# Variants of a minibinder against an SCP-2 sterol transfer family protein

The target is an SCP-2 sterol transfer family protein from the Terrabacteria group.

Target sequence: MNALQELGGTAEAALERLNADPEFTLKARKWEGRFKVVRGNDTVVIQMHEGAVDRIEVDPTIFTAADFTIAASKEEWDRLLVREPAPFYQDIYSAWLHHGFTVDGDLEQFFGFHMALRRLQQMLRGIE

Starting binder sequence: NRPPRGSTAEDQAEELSSFAEVFAERVEYYAKTPLSPKERLESARDVEVVYRLMEKALARIVKRAEREA

Predicted starting complex, target first:
Amino acid sequence: MNALQELGGTAEAALERLNADPEFTLKARKWEGRFKVVRGNDTVVIQMHEGAVDRIEVDPTIFTAADFTIAASKEEWDRLLVREPAPFYQDIYSAWLHHGFTVDGDLEQFFGFHMALRRLQQMLRGIE
Amino acid sequence: NRPPRGSTAEDQAEELSSFAEVFAERVEYYAKTPLSPKERLESARDVEVVYRLMEKALARIVKRAEREA
């Protein structure tokens, strides 16, 4: 089960949900890039084009490029995605510094769109 | 052709603005979250890391302005 499962049962459902969210689209404004999200053995690649999710690729090939990768075990994702997480699980950045998340690649892009990623995390927690 | 991300003055300002939002959130977490003394130190260091990112982003803005002057 990939990291986006909570947004819908398919890549198309998750894409529609993200593009319909006003806060995500505002914070993602002008985003051009690709990022990989790894939950255990399950990987998705999210393509951003002009501030919208253009494509979500489930289980990409090894040739699929990404600008940065967010990776953690299933257990680490479960700890991050509860509504009131333990200290330093409030977002991916804190969990990278203090727990078992990793962020690798274009860190300027990761930090530049941190607030869009924070909204994504809220949506995965079921917060409107 | 649209220029690469980070190449315009607007892009640089948006980057710094995003880091400022992250910084404000980290300061609030430090202030309001029940944390042990060790955890409070770790939280303060997280605030410092974001501050250094802001410092670097600001330096790029100044360097660009110097080149264009």

All structures and binding outcomes described here are computed predictions, not measurements.

## Arg5His + Arg26Ser + Leu35Tyr + Glu42Gln

In the starting binder, the first reference, Arg26 on helix 1 forms a salt bridge with target Asp91, touches Tyr93 and hydrogen-bonds to Ser94 and His114. Binder loop residues Arg5 and Leu35 touch target Phe113 and Pro87 respectively, and Glu42 on helix 2 meets target Phe88 and His98.

The takeaway for these swaps is that predicted binding deteriorates. No reliable complex emerges; losing Arg26's polar network is one plausible cause.

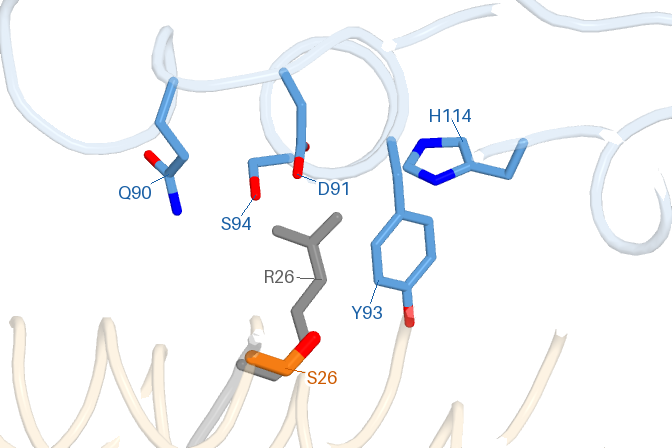
Arg26Ser near target Asp91, Tyr93, Ser94 and His114, with the old side chain gray, the new one orange and target residues blue. Only one of the repeated predictions is pictured each time, with dashes for its possible hydrogen bonds; the text goes by what most predictions agree on, which may be fewer bonds.

## Val22Ile + Glu25Leu

On helix 1, Val22 touches target His114, while Glu25 lies against target Arg118, close to the like-charged Asp91.

This variant seems, in the model, to bind far more strongly and becomes the reference. Ile22 adds target Phe111, and Leu25 rests on target Met115 and Arg118. Added hydrophobic packing and relief of charge repulsion probably outweigh a few contacts lost elsewhere, though neither swap is tested alone.

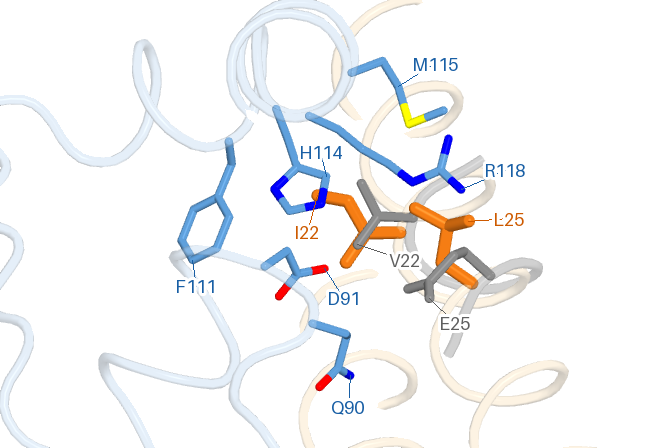
Val22Ile and Glu25Leu near target Asp91, Phe111, His114, Met115 and Arg118.

## Glu14Gln + Val49Ser

Glu14 on helix 1 pairs with target Lys30, and Val49 on helix 2 grazes target Tyr93.

If we introduce these swaps, we see steady predicted binding, and the reference stays. Neither new residue keeps a lasting contact, suggesting that both old interactions are dispensable.

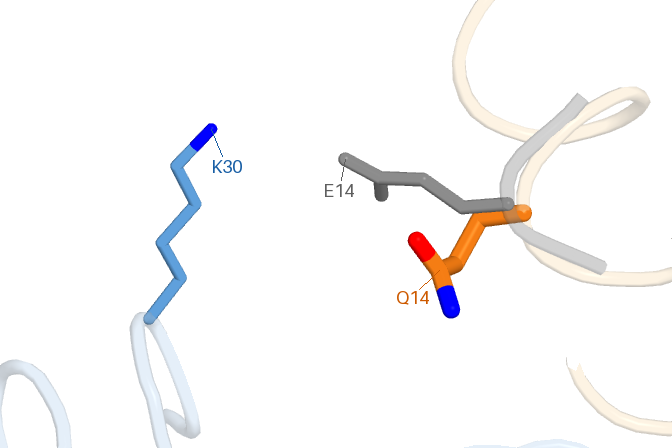
Glu14Gln near target Lys30.

## Glu21Tyr + Ile22Asn + Arg26Leu + Leu35Val

Glu21 and Arg26 on helix 1 form salt bridges with target Lys27 and Asp91. Ile22 contacts target Phe111 and His114, and Leu35 target Pro87.

The takeaway here is that predicted binding deteriorates sharply. The binder cannot be placed with confidence, perhaps because both bridges vanish as a hydrophobic contact turns polar.

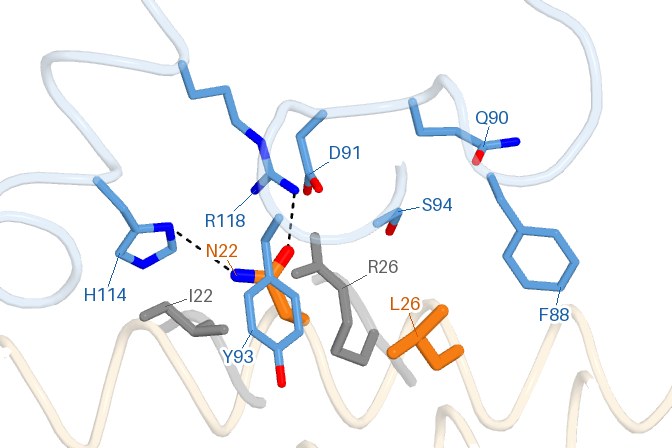
Arg26Leu and Ile22Asn near target Asp91, Tyr93 and His114.

## Arg5Phe + Val49Ser

In the reference, Arg5 lies against target Gln109, and Val49 brushes target Tyr93.

It seems from the prediction that this variant binds less strongly. Phe5 spreads over target Glu108, Gln109, Gly112 and Phe113, while binder Ile22 and Arg26 lose their packing on target Phe111 and Tyr93. In this sequence, gains at the loop may come at the expense of the central helix.

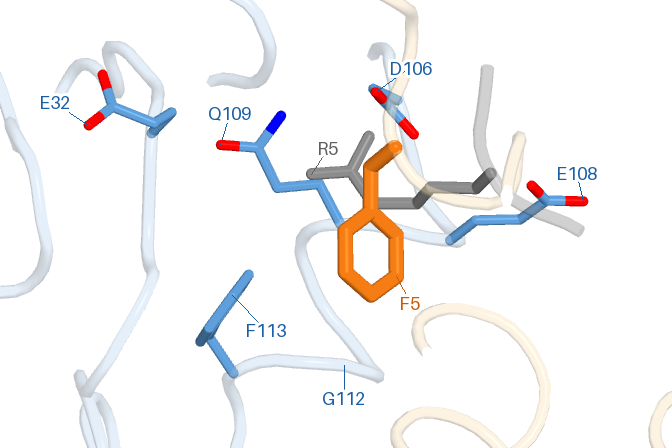
Arg5Phe near target Glu108, Gln109, Gly112 and Phe113.

## Glu39Pro + Ser43Asn

Both helix 2 residues rest on target Phe88, and Glu39 also meets target Pro87.

Introducing this pair gives much looser predicted binding, with no dependable arrangement of the chains. Proline may distort the helix, or asparagine may crowd the target's ring.

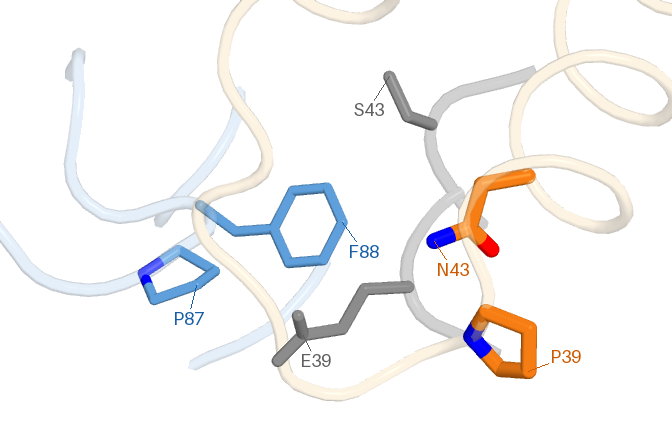
Glu39Pro and Ser43Asn overlaid on the reference pose, near target Pro87 and Phe88.

## Asn1Tyr + Asp46Tyr

Terminal Asn1 has no stable partner, whereas Asp46 on helix 2 touches and hydrogen-bonds to target His98.

The takeaway for this pair is a steep fall in predicted binding. The pose is unresolved; replacing the small His98 partner with a bulky ring is the likelier cause.

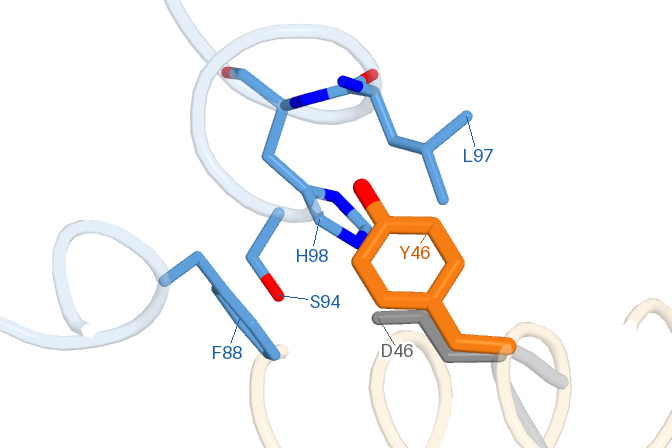
Asp46Tyr overlaid on the reference pose, near target Leu97 and His98.

## Phe19Tyr + Glu39Arg + Asp46Ile + Val49Glu

Phe19 on helix 1 contacts target Phe111. Binder Glu39, Asp46 and Val49 face target Pro87 and Phe88, His98, and Tyr93 respectively.

This variant appears, by prediction, to bind far less strongly. No convincing complex forms. The hydrogen-bonding group at position 46 is again removed, but the charge changes could also contribute.

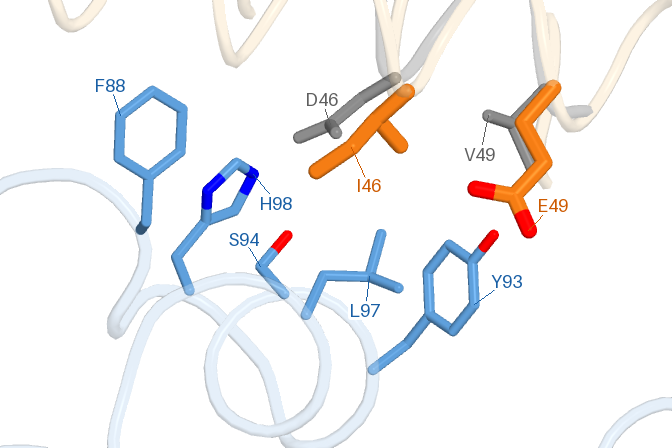
Asp46Ile and Val49Glu overlaid on the reference pose, near target Tyr93 and His98.

## Glu10Arg + Glu21Leu + Arg26Ile + Glu42Ser

Along helix 1, Glu10, Glu21 and Arg26 pair with target Lys30, Lys27 and Asp91. Binder Glu42 touches target Phe88.

If we make these swaps, we see much looser modelled binding. Leu21, Ile26 and Ser42 retain packing, but those salt bridges disappear and Arg10 faces the positive target Lys30. Packing apparently cannot replace charge complementarity.

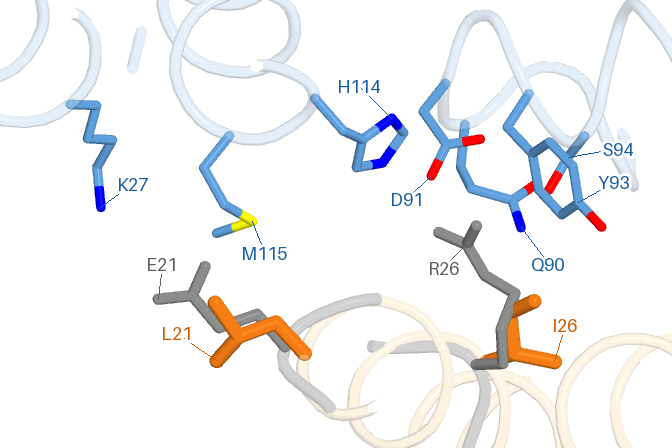
Arg26Ile and Glu21Leu near target Lys27, Asp91, Tyr93 and Met115.

## Arg2Ala + Phe19Asn + Ile22Tyr + Glu42Arg

Loop residue Arg2 pairs with target Asp67. Binder Phe19 and Ile22 share target Phe111, and Glu42 meets target Phe88.

The takeaway for this set is weaker predicted binding. Tyr22 hydrogen-bonds to target Asp91 and Arg42 reaches target His98, but Ala2 and Asn19 disengage. Uncovering target Phe111 may cost more than the new contacts return.

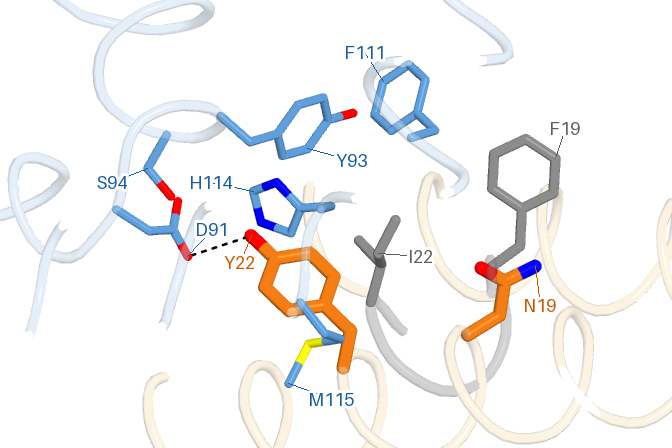
Ile22Tyr and Phe19Asn near target Asp91, Phe111 and His114.

## Arg5Lys + Glu14Asp + Glu15Leu + Phe19Tyr

Arg5 touches target Gln109, Glu14 pairs with target Lys30, Glu15 sits near the like-charged target Glu108, and Phe19 meets target Phe111.

The modelled variant seems to bind about as strongly as the reference, which is retained. Asp14 and Tyr19 preserve the old contacts, which may explain the tolerance, while Lys5 only skims its partner. Leu15 and binder Arg60 engage target Glu108 without net benefit.

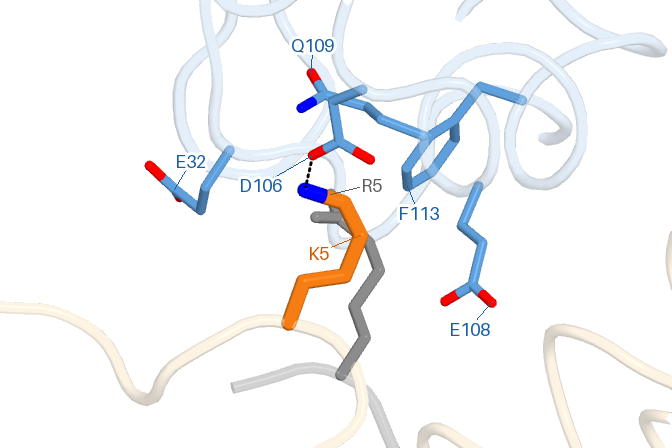
Arg5Lys near target Glu108, Gln109 and Phe113.

## Glu10Gln + Phe19Trp

Glu10 bridges to target Lys30, and Phe19 lies on target Phe111.

With these swaps we see steady predicted binding, so neither is kept. Trp19 maintains the packing and Gln10 hardly reaches the lysine, suggesting room at position 19 and little dependence on this bridge.

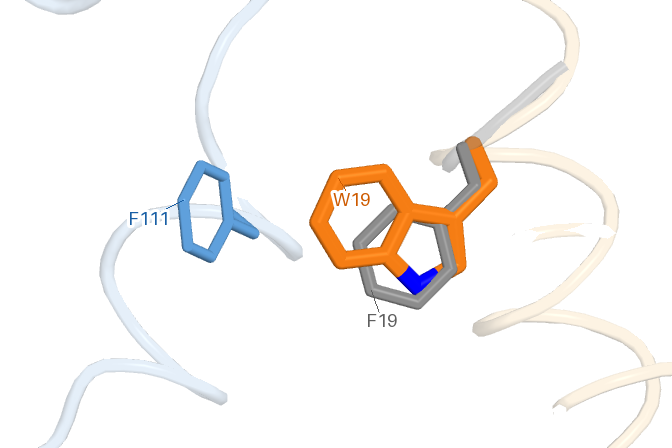
Phe19Trp near target Phe111.

## Arg5Phe + Glu14Gln + Phe19Leu + Val49Ser

The old residues contact target Gln109, Lys30, Phe111 and, faintly, Tyr93 respectively.

The takeaway for this combination is that predicted binding improves, making it the new reference. Phe5 lies on target Glu108, Gln109 and Phe113. Gln14 hydrogen-bonds to the backbone of target Gly112 and touches Phe113, while Leu19 keeps target Phe111. Since Arg5Phe + Val49Ser fares worse and Glu14Gln + Val49Ser is neutral, the gain probably reflects cooperation among swaps, Leu19, or both.

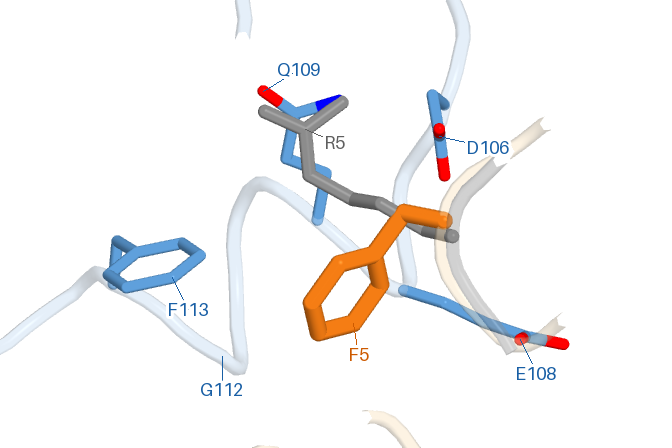
Arg5Phe near target Glu108, Gln109 and Phe113, with the old binder overlaid on the new pose.

## Ser18Phe + Asp46Asn + Ser49Ala + Arg60Glu

Ser18 on helix 1 hydrogen-bonds to the backbone of target Phe111 and touches Gly112. On helix 2, Asp46 bonds to target His98, Ser49 grazes target Tyr93, and Arg60 pairs with target Glu108.

It seems that this variant binds far less strongly in the prediction, and its placement is uncertain. Crowding at position 18, an altered bond at 46 and repulsion at 60 are all plausible causes.

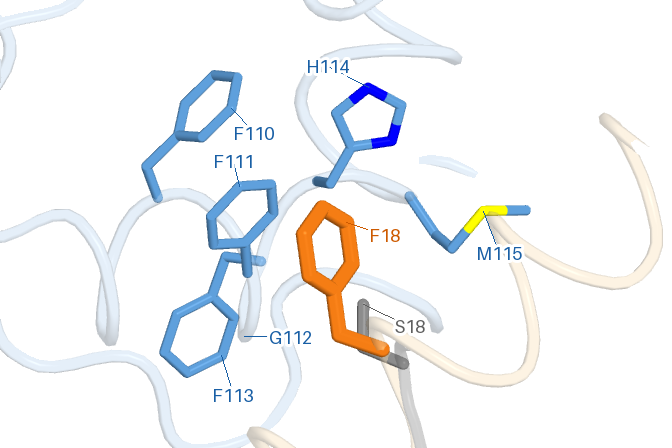
Ser18Phe overlaid on the reference pose, near target Phe111 and Gly112.

## Ser43Arg + Arg60Lys

Ser43 sits against target Phe88, and Arg60 bridges to target Glu108.

If we introduce both swaps, predicted binding is much looser. Lys60 keeps the bridge and Arg43 hydrogen-bonds to target Gln90, but binder Tyr29 and Leu35 lose target Phe88 and Pro87. The long arginine probably displaces them from this target loop.

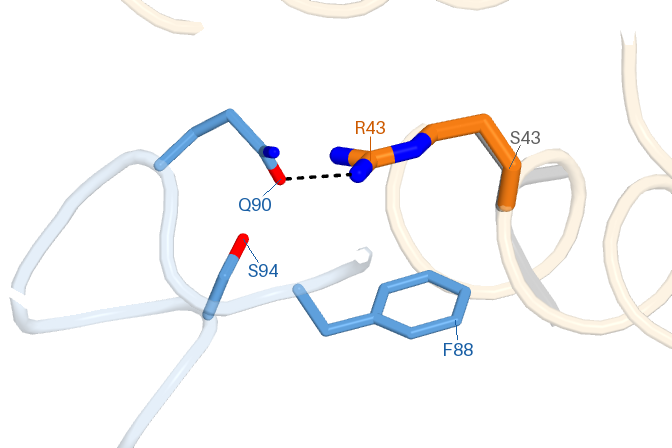
Ser43Arg near target Phe88, Gln90 and Ser94.

## Gly6Asn + Glu21Lys

Loop residue Gly6 scarcely reaches target Glu108. Binder Glu21 pairs with target Lys27 and touches Met115.

The takeaway here is a large loss of predicted binding. Asn6 gains a hydrogen bond to target Glu108, and Lys21 keeps the packing but loses the salt bridge. The charge reversal is the likelier cause.

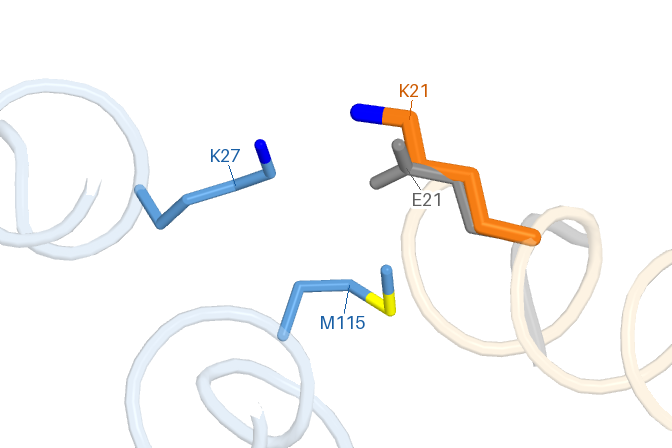
Glu21Lys near target Lys27 and Met115.

## Gln14Tyr + Glu39Val

Gln14 bonds to the backbone of target Gly112, and Glu39 rests on target Pro87 and Phe88.

As modelled, this variant appears to bind far less strongly. Packing persists, but Tyr14 bonds to the backbone of target Lys27 instead, and binder Tyr29 loses its bond to the target Phe88 backbone. These shifts may matter, though they hardly explain so large a drop.

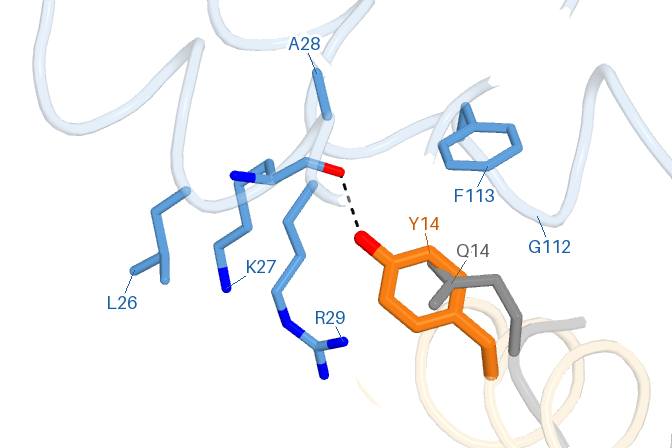
Gln14Tyr near target Lys27, Gly112 and Phe113.

## Gln14Phe + Ser18His

Gln14 and Ser18 hydrogen-bond to the target backbone at Gly112 and Phe111.

Introducing these rings gives much looser computed binding. Both still touch target Gly112, but neither bond survives, suggesting that this stretch of backbone suits slimmer polar partners.

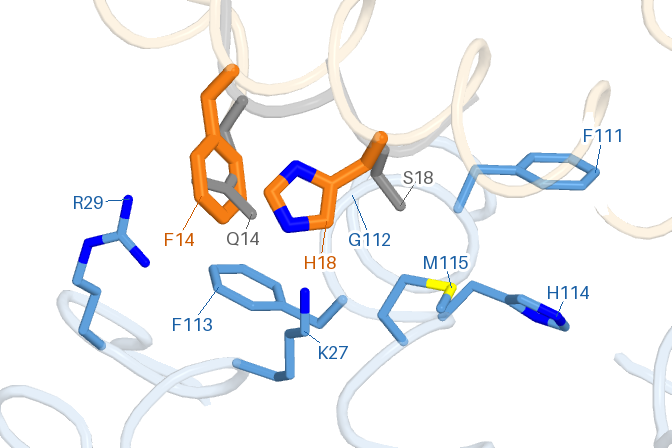
Ser18His and Gln14Phe near target Phe111, Gly112, Phe113 and Met115.

## Gly6Ala + Arg26Met + Tyr29Phe + Ser49Gln

Arg26 pairs with target Asp91, and Tyr29 on helix 1 bonds to the backbone of target Phe88. Binder Gly6 and Ser49 make only glancing contacts.

The takeaway for these swaps is that predicted binding deteriorates. Met26 touches target Tyr93, and Phe29 stays on target Phe88 and Gln90. Loss of the salt bridge and the hydroxyl's bond probably contributes, as may lost contacts at binder Arg2 and Phe5.

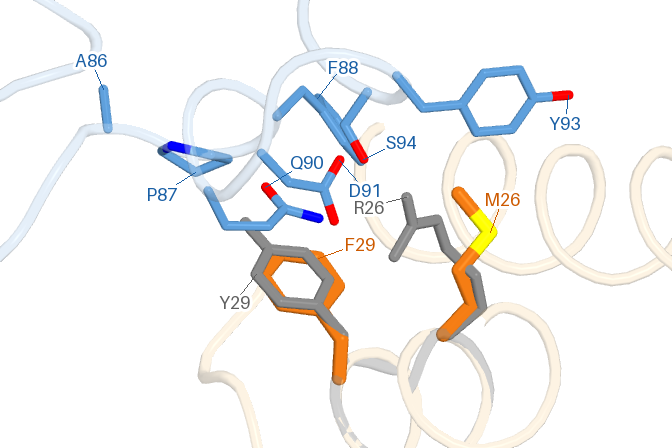
Tyr29Phe and Arg26Met near target Phe88, Gln90, Asp91 and Tyr93.

## Val22Ile + Glu25Leu with Arg5Phe + Glu14Gln + Phe19Leu + Val49Ser

The best design overall carries these six swaps. It has a confidently modelled interface and is predicted to bind far more strongly than the start.

Final binder sequence: NRPPFGSTAEDQAQELSSLAEIFALRVEYYAKTPLSPKERLESARDVESVYRLMEKALARIVKRAEREA

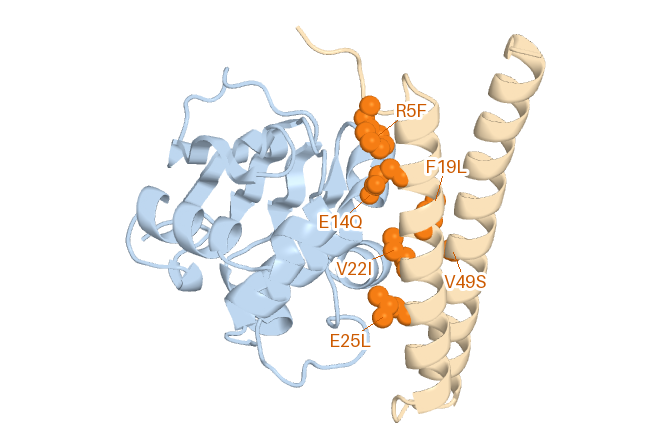
The final complex, with the target pale blue, the binder pale orange and side chains that differ from the start as orange spheres.

Because every variant combines swaps, preferences at single positions are inferences. On binder helix 1, the predictions favor hydrophobic residues at 19, 22 and 25 against target Phe111, His114, Met115 and Arg118, with an acid at 21 for target Lys27 and arginine at 26 for target Asp91. They also favor binder Gln14, Ser18 and Tyr29 as hydrogen-bond partners for the target backbone, and Phe5 only in combination. On helix 2, they favor Glu39 and a small Ser43 beside target Phe88, and Asp46 for target His98. Either salt bridge to target Lys30 appears expendable.

The predictions disfavor bulk at binder positions 18 and 43, aromatic rings at 14, asparagine at 19 or 22, and removing or reversing the charges at 21, 26 and 46.